# Mutations at an antibody interface with a DUF2922 protein

The target is a DUF2922 domain-containing protein from Bacillus sp. FJAT-45350.

Target sequence: MSKVLQLVFNTMGGSKRTFNIVNPAEPVDPVAVKAAMDTIVAEDIFNEGIVSIDRARLTERNVDVIELPMA

Starting antibody Fv, numbered sequentially along each chain: VH: EVQLVESGGGLVQPGGSLRLSCAASGFTVSSYSMTWVRQAPGKGLEWIGYIAGGDGNTYYASWAKSRSTISRDTSKNTVYLQMGSLRAEDMAVYYCARTAKFNPTLIIAWGQGTTVTVSS VL: AIRMTQSPSSFSASTGDRVTITCQASESISFFLSWYQQKPGKAPKLLIYYSNILRSGVPSRFSGSGSGTDFTLTISSLQPEDFATYYCAQTPYKPGKEMVFGGGTKVEIK

Co-folded model of the target and the binder:
């Protein structure tokens, strides 16, 4: 199963900007994530329009294959 | 505009020492972590250490710790690197750098470098 | 100390080529990896930080990926100004942790 760490920010236009890290190292350290997001806000605000942190979340998609009775 | 200007390079003897200066403009050196990195001719980049913004604590690469001192003079807005017991492998371009506000090893701005030549 | 291994050490490419450079850490560094570009006679400059975030002003043909130990820098269509040496670096946020560069990858004109 793959997981995605999503770093979500508020933008000047009121929409969200999300950066995705596929298959993040686990366990995800919330202190490390916060420090990274603070840096992103501080360093890229003008060109990306990022103004503040919204949230961080770890998402996972699970797929259960239904085996069909085939002839 | 952020600018970093290194000086104090030149020819030194083996066993001697160097003292490099990094004059900063466009920001206050005590507000950011300030880093030294070197690059030997034809070789890669090598981190030396930094002086932390605020408290001024210093941190060094293991190889550099015994013979290196990083310091600052806030009245001159300048950071210094002193290194003793120089060897041929210390011949390099030495860069001063400023790191990101919240990450002391993420280099955002680099100086142009100053060259140290170790003769034998 | 963490070791950072880049591959290849050098290669030749043509304008318009898709270029891929890899960087491997000896232990997990999470996403705390940055990419720097250096042209001959000049200081390096930051391209990408935290694995995949472009520094302001960096062209969109540059992209990064990876987490843990394996990281990739991609240039989707190589331009004349992209012939340079590229370095990955571990950039930990905690005080006192060491910054470590990879050995570099030189991209040369074919």

All structures and binding changes described here are computed predictions, not measurements.

## The light-chain contact surface

The first design combines heavy leucine 106 to isoleucine, light phenylalanine 31 to isoleucine and light tyrosine 49 to valine. Its predicted affinity comes out far behind that of the starting antibody, which remains the running best. Originally, light Phe31 in CDR-L1 lies against target Leu5, Ile21, Val33 and Ala36, light Tyr49 in the framework meets target Ile40 and hydrogen-bonds to Asp44, and heavy Leu106 grazes target Thr39. The variant cannot be placed reliably. Losing two aromatic rings may be responsible, but no single mutation can be blamed.

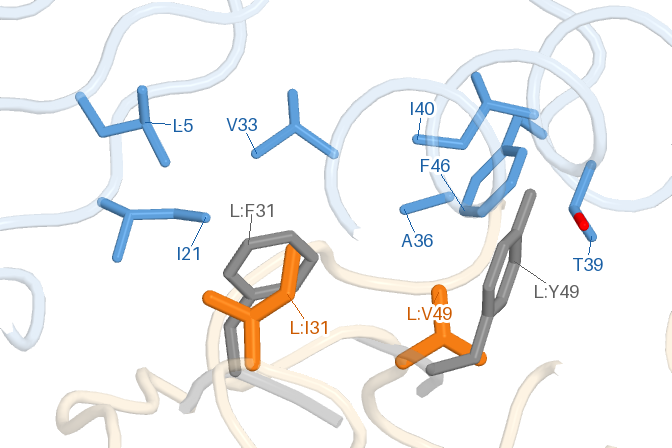
Light phenylalanine 31 to isoleucine and tyrosine 49 to valine, with old side chains gray, new ones orange and target residues, including Ile21, Ala36 and Ile40, blue. Throughout, dashed lines are the polar contacts of just the one model drawn; the text counts only contacts that most of the models share.

In the computational screen, light isoleucine 53 to valine, in CDR-L2, is predicted to leave binding about the same. Valine still reaches target Phe19 and Ile40, so this hydrophobic patch appears to tolerate one carbon fewer. Isoleucine stays.

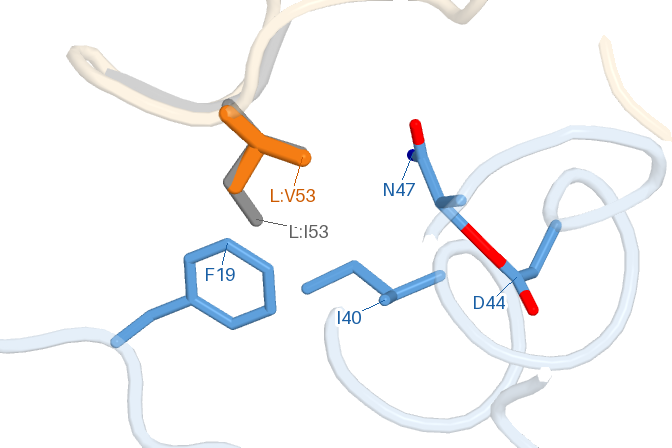
Light isoleucine 53 to valine, with target Phe19 and Ile40.

Per the model, light serine 56 to asparagine moves binding neither up nor down. Serine, at the end of CDR-L2, both touches and hydrogen-bonds to target Asn47, while asparagine only touches it. That bond probably contributes little, as is common where water can replace a polar partner. The mutation is not kept.

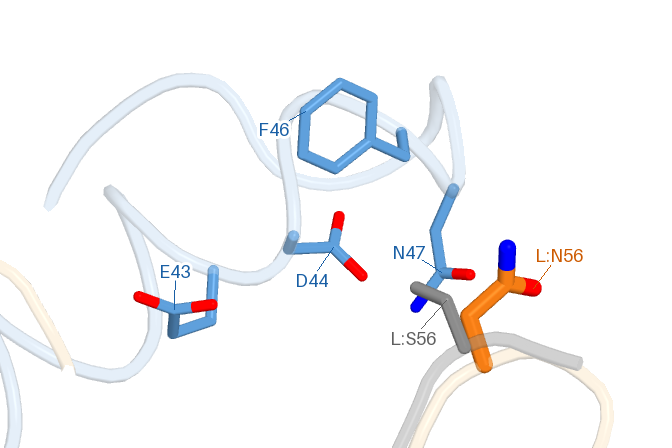
Light serine 56 to asparagine, with target Asp44 and Asn47.

## CDR-H3 and CDR-L1

The heavy alanine 100 to glutamate variant is predicted to underperform the running best. Alanine in CDR-H3 rests against target Glu43. Glutamate adds packing and a hydrogen bond with target Thr39, but brings its negative charge close to that of target Glu43. Repulsion plausibly outweighs the new contacts, and alanine is retained.

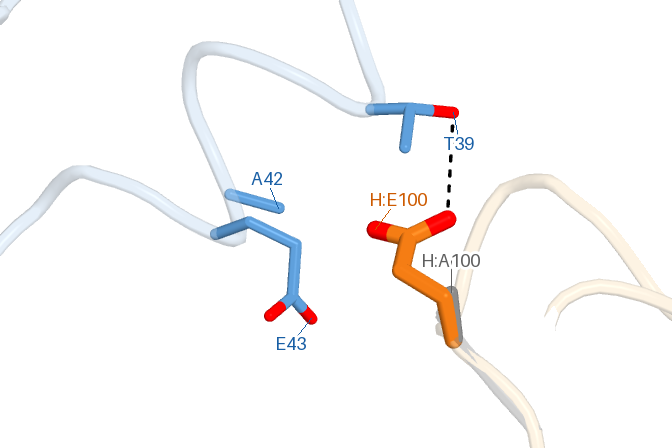
Heavy alanine 100 to glutamate, with target Thr39 and Glu43.

With light serine 30 to aspartate, computed affinity comes out ahead, and this design becomes the running best. Serine in CDR-L1 hardly reaches Ala25 in a target loop, whereas aspartate lies against it and hydrogen-bonds to its backbone. Light Ser67 also gains bonds to the backbone of target Val22 and Asn23, although light Phe31 loses target Leu5. Firmer anchoring along the loop may explain the gain.

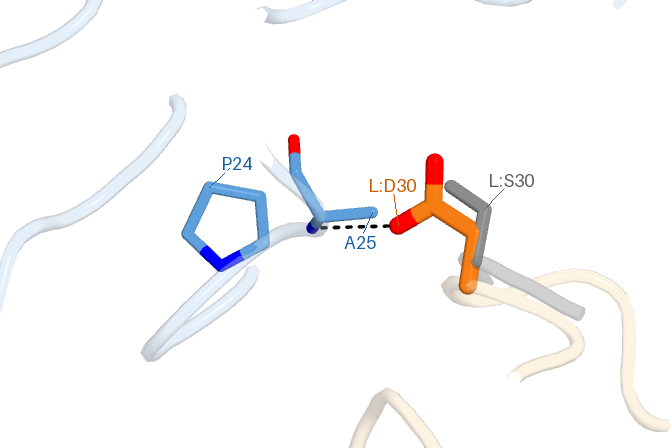
Light serine 30 to aspartate, with target Pro24 and Ala25.

## The aromatic residues facing the target helix

Light tyrosine 49 to arginine is predicted to weaken binding. In the running best, the tyrosine ring sits against target Ile40, which arginine only brushes. Light Ile53 also loses target Ile40, and light Ser67 its bond to target Val22. A flexible, charged side chain seems a poor cover for this nonpolar surface, and the mutation is dropped.

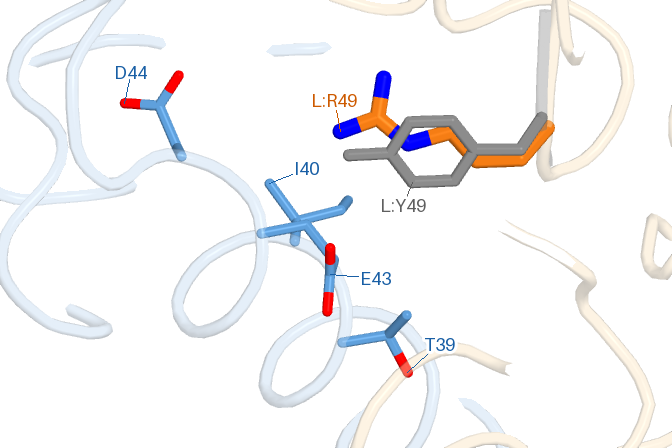
Light tyrosine 49 to arginine, with target Ile40, Glu43 and Asp44.

After light tyrosine 49 to phenylalanine, modelled binding holds level. The ring keeps its contact with target Ile40, though light Ser56 loses a hydrogen bond to target Asp44. Together with the arginine result, this suggests that the ring matters more than its hydroxyl. The running best is unchanged.

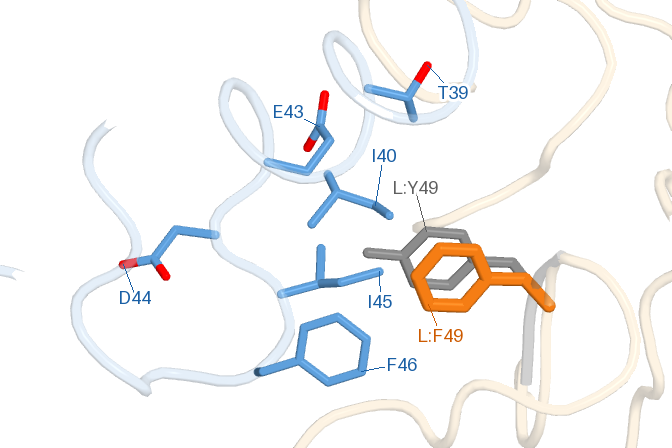
Light tyrosine 49 to phenylalanine, with target Ile40 and Asp44.

The light phenylalanine 31 to tyrosine variant is expected to underperform the running best by a wide margin. Phenylalanine contacts target Ile21 and Ala36, but tyrosine keeps only Ile21. Elsewhere, heavy Ala100 loses target Glu43, heavy Phe102 loses target Ala42, and light Tyr50 no longer bonds to target Thr39. The added hydroxyl probably fits badly in this hydrophobic site and shifts the antibody. Phenylalanine stays.

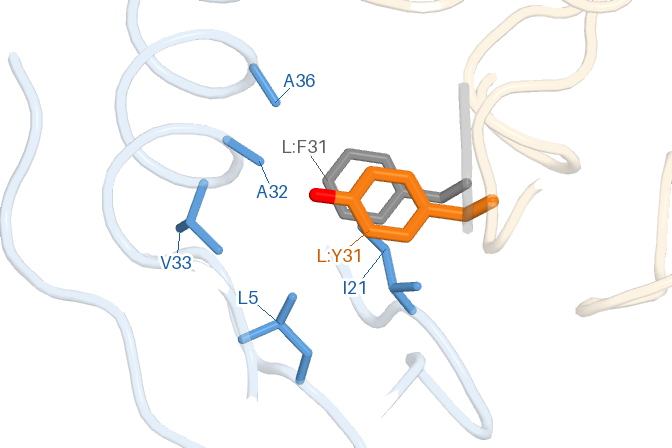
Light phenylalanine 31 to tyrosine, with target Leu5, Ile21, Val33 and Ala36.

The next design combines light aspartate 30 to isoleucine, light tyrosine 49 to tryptophan and light tyrosine 50 to phenylalanine. Its predicted affinity comes out ahead, and all three mutations are carried forward. Light Ile30 gives up the bond to target Ala25 and merely skims target Ala32. Light Trp49 extends beyond target Ile40 to Thr39 and Glu43, while light Phe50 in CDR-L2 still covers target Ala36, Thr39 and Ile40 without tyrosine's bond to Thr39.

Among other shifts, heavy Arg98 gains a salt bridge to target Glu43 and light Phe31 regains target Leu5, while light Ile53 loses target Ile40. Broader aromatic packing may offset the lost hydrogen bonds, but this design does not separate the contributions.

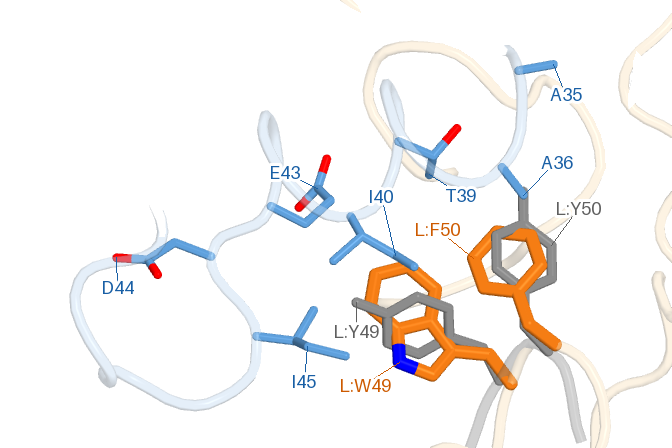
Light tyrosine 49 to tryptophan and tyrosine 50 to phenylalanine, with target Ala36, Thr39, Ile40 and Glu43.

Together, light phenylalanine 50 to serine, light isoleucine 53 to glutamate and light tyrosine 93 to phenylalanine are predicted to weaken binding greatly, and none is kept. Beforehand, light Phe50 covers the helix, light Ile53 meets target Phe19, and light Tyr93 in CDR-L3 lies along target Val31, Ala32 and Ala35. No dependable complex emerges afterwards. Polar side chains facing hydrophobic patches are a plausible cause.

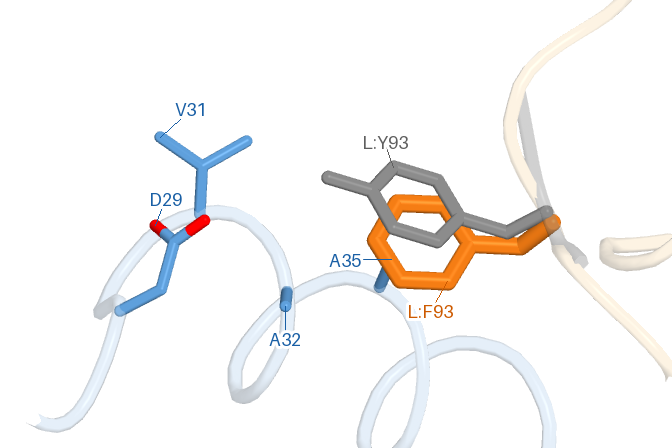
Light tyrosine 93 to phenylalanine, laid onto the earlier design's pose, with target Val31, Ala32 and Ala35.

## CDR-L2 and the surrounding loops

Per the model, light asparagine 52 to glutamine moves binding upward, giving a new running best. Asparagine hydrogen-bonds to the backbone of target Asn20. Glutamine, one methylene longer, bonds instead to the backbone of target Val22 and lies against Ile21 and Val22, so its reach appears to suit this strand. Light Arg55 also gains a salt bridge to target Asp44, which light Trp49 now touches. Heavy Ile108 recovers its contact with target Glu43, while light Tyr93 loses target Val31.

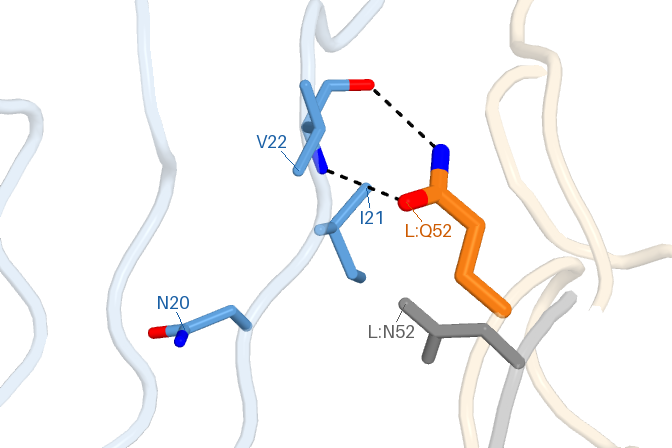
Light asparagine 52 to glutamine, with target Asn20, Ile21 and Val22.

A design with heavy threonine 99 to asparagine, heavy isoleucine 108 to lysine and light phenylalanine 50 to glycine falls far short of the running best in predicted binding and is discarded. Before mutation, heavy Thr99 grazes target Glu43 and heavy Ile108 rests on it. The variant's placement is too uncertain to assign contacts. Glycine removes the ring covering target Ala36, Thr39 and Ile40, a likely cost, though the CDR-H3 mutations may also contribute.

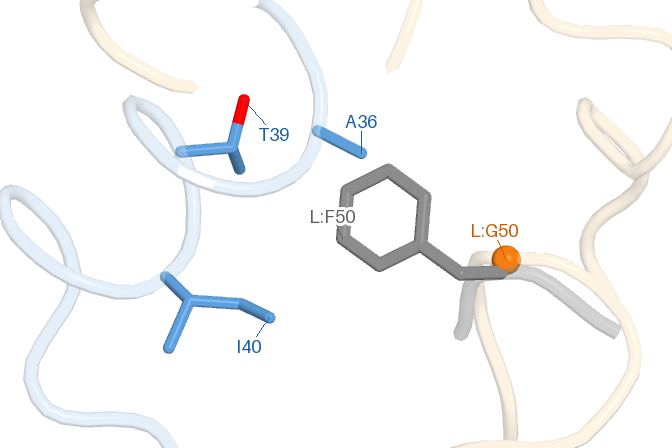
Light phenylalanine 50 to glycine, with target Ala36, Thr39 and Ile40.

With heavy tyrosine 32 to asparagine, light phenylalanine 32 to alanine and light arginine 55 to serine, computed affinity comes out far behind. Heavy position 32, in CDR-H1, loses a marginal contact with target Glu43, and light position 32 loses its hold on target Ala32 and Ala36. Light Ser55 forfeits the salt bridge to target Asp44 and only brushes Ile45. Light Phe31 exchanges target Val33 and Ala36 for Pro24 and Val28, suggesting that the interface slips when these supports go together. The running best stands.

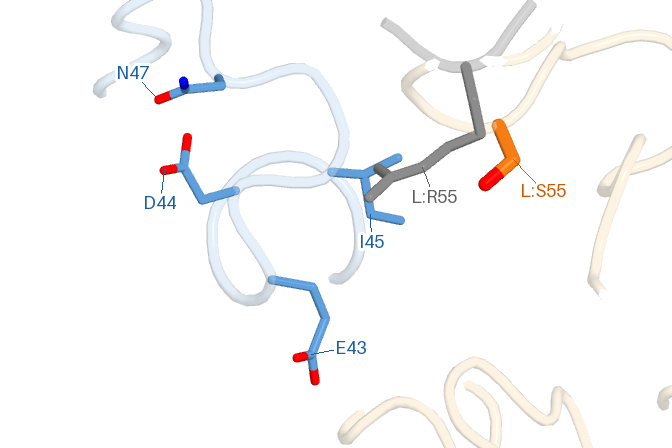
Light arginine 55 to serine, with target Asp44 and Ile45.

In the screen, light serine 51 to threonine is predicted to weaken binding, so serine remains. Both residues make only glancing contact with target Ile21, and the contacts do not explain the loss.

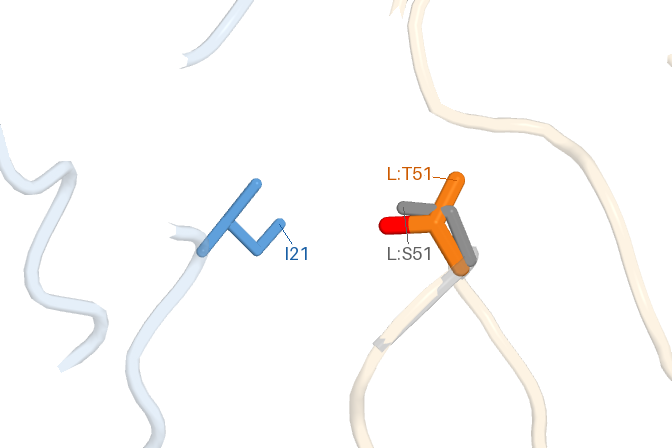
Light serine 51 to threonine, with target Ile21.

After light arginine 55 to lysine, modelled binding neither rises nor falls appreciably. Lysine preserves the salt bridge to target Asp44, which suggests that positive charge matters more here than the group carrying it. Arginine is retained.

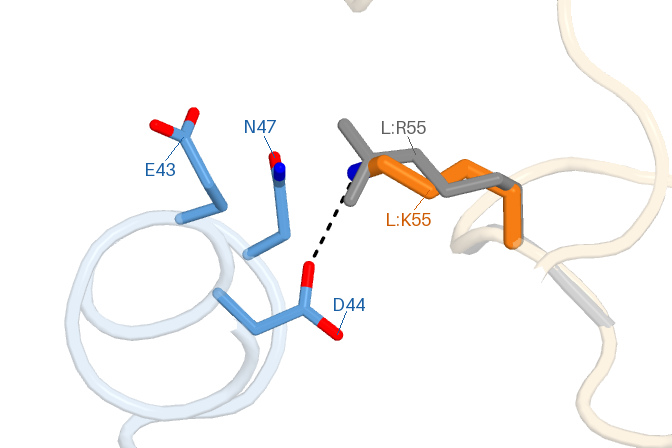
Light arginine 55 to lysine, with target Glu43 and Asp44.

The light phenylalanine 50 to tyrosine variant is predicted to underperform the running best and is not kept. This reversion preserves packing against target Ala36, Thr39 and Ile40 and restores the hydrogen bond to Thr39, but light Trp49 loses target Asp44. It isolates a preference for phenylalanine in this background. Accommodating the hydroxyl may cost more than its bond returns.

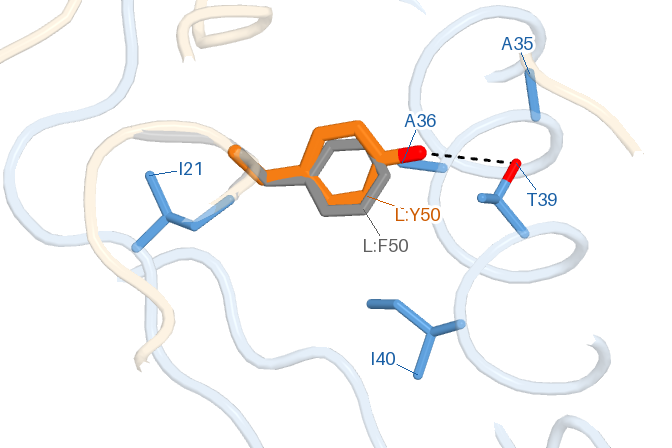
Light phenylalanine 50 to tyrosine, with target Ala36, Thr39 and Ile40.

Combining light phenylalanine 31 to tryptophan, light phenylalanine 50 to lysine and light arginine 55 to asparagine puts predicted affinity far behind, and the design is set aside. It enlarges the ring facing target Ile21, Val33 and Ala36, introduces charge where a ring covered target Ile40, and removes the partner of target Asp44. Any of these could be costly, and the model finds no trustworthy arrangement from which to read new contacts.

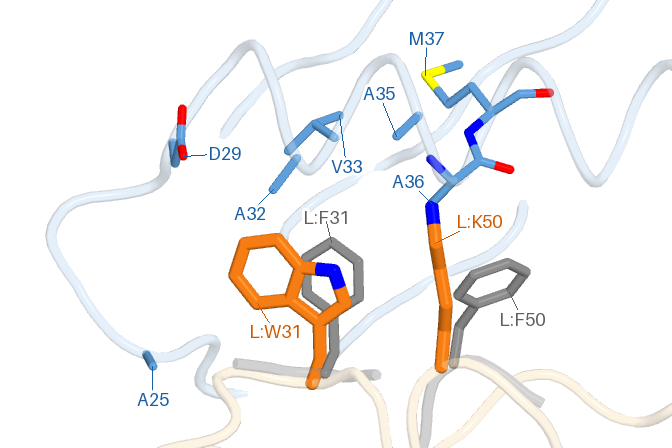
Light phenylalanine 31 to tryptophan and phenylalanine 50 to lysine, laid onto the earlier design's pose, with target Val33 and Ala36.

Light tyrosine 93 to tryptophan is predicted to leave binding essentially unchanged. The larger ring keeps target Ala32 and Ala35 and adds Val31, so extra coverage at this end of the helix appears to offer little. Tyrosine stays.

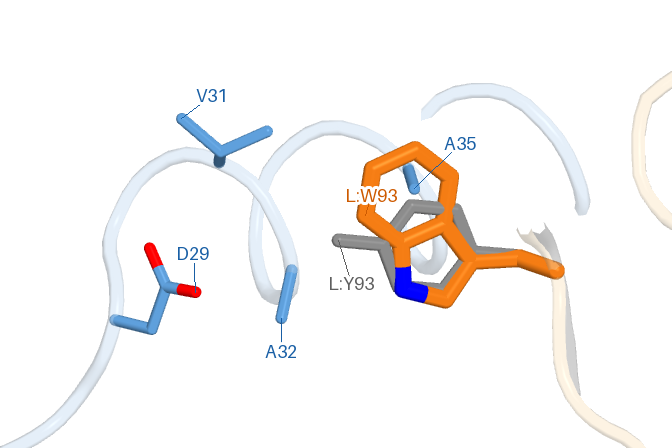
Light tyrosine 93 to tryptophan, with target Val31, Ala32 and Ala35.

## The interface as a whole

The overall best design carries four light-chain mutations: serine 30 to isoleucine, tyrosine 49 to tryptophan, tyrosine 50 to phenylalanine and asparagine 52 to glutamine. It is predicted to bind far better than the starting antibody, with a confidently modelled interface.

Final sequence: VH: EVQLVESGGGLVQPGGSLRLSCAASGFTVSSYSMTWVRQAPGKGLEWIGYIAGGDGNTYYASWAKSRSTISRDTSKNTVYLQMGSLRAEDMAVYYCARTAKFNPTLIIAWGQGTTVTVSS VL: AIRMTQSPSSFSASTGDRVTITCQASESIIFFLSWYQQKPGKAPKLLIWFSQILRSGVPSRFSGSGSGTDFTLTISSLQPEDFATYYCAQTPYKPGKEMVFGGGTKVEIK

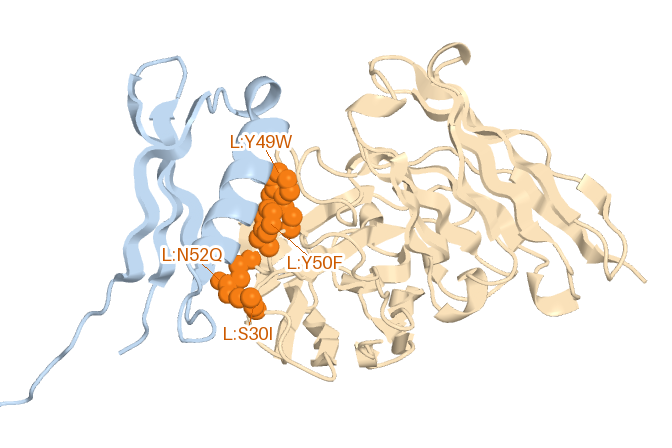
The final complex, with the target pale blue, the antibody pale orange and side chains that differ from the start as orange spheres.

The predictions favor aromatic cover for the target helix from Ala32 to Ile40, supplied by light Phe31, Phe32, Trp49, Phe50 and Tyr93. Light positions 31 and 50 prefer phenylalanine to tyrosine. Light position 49 accepts several rings, although tryptophan, like light Ile30, is never tested alone. Light position 93 takes tyrosine or tryptophan, and light position 53 takes isoleucine or valine against target Phe19.

Around this core, the predictions favor light Gln52 reaching the backbone of target Val22, serine over threonine at light position 51, and a positive side chain at light position 55 opposite target Asp44. Target Glu43 is met by the charge of heavy Arg98 and the small, neutral heavy Ala100. The model disfavors an acid beside that glutamate, arginine at light position 49, and combinations that replace the core rings with small or charged residues. An added hydrogen bond is not expected to help when it brings like charges together or disturbs neighboring packing.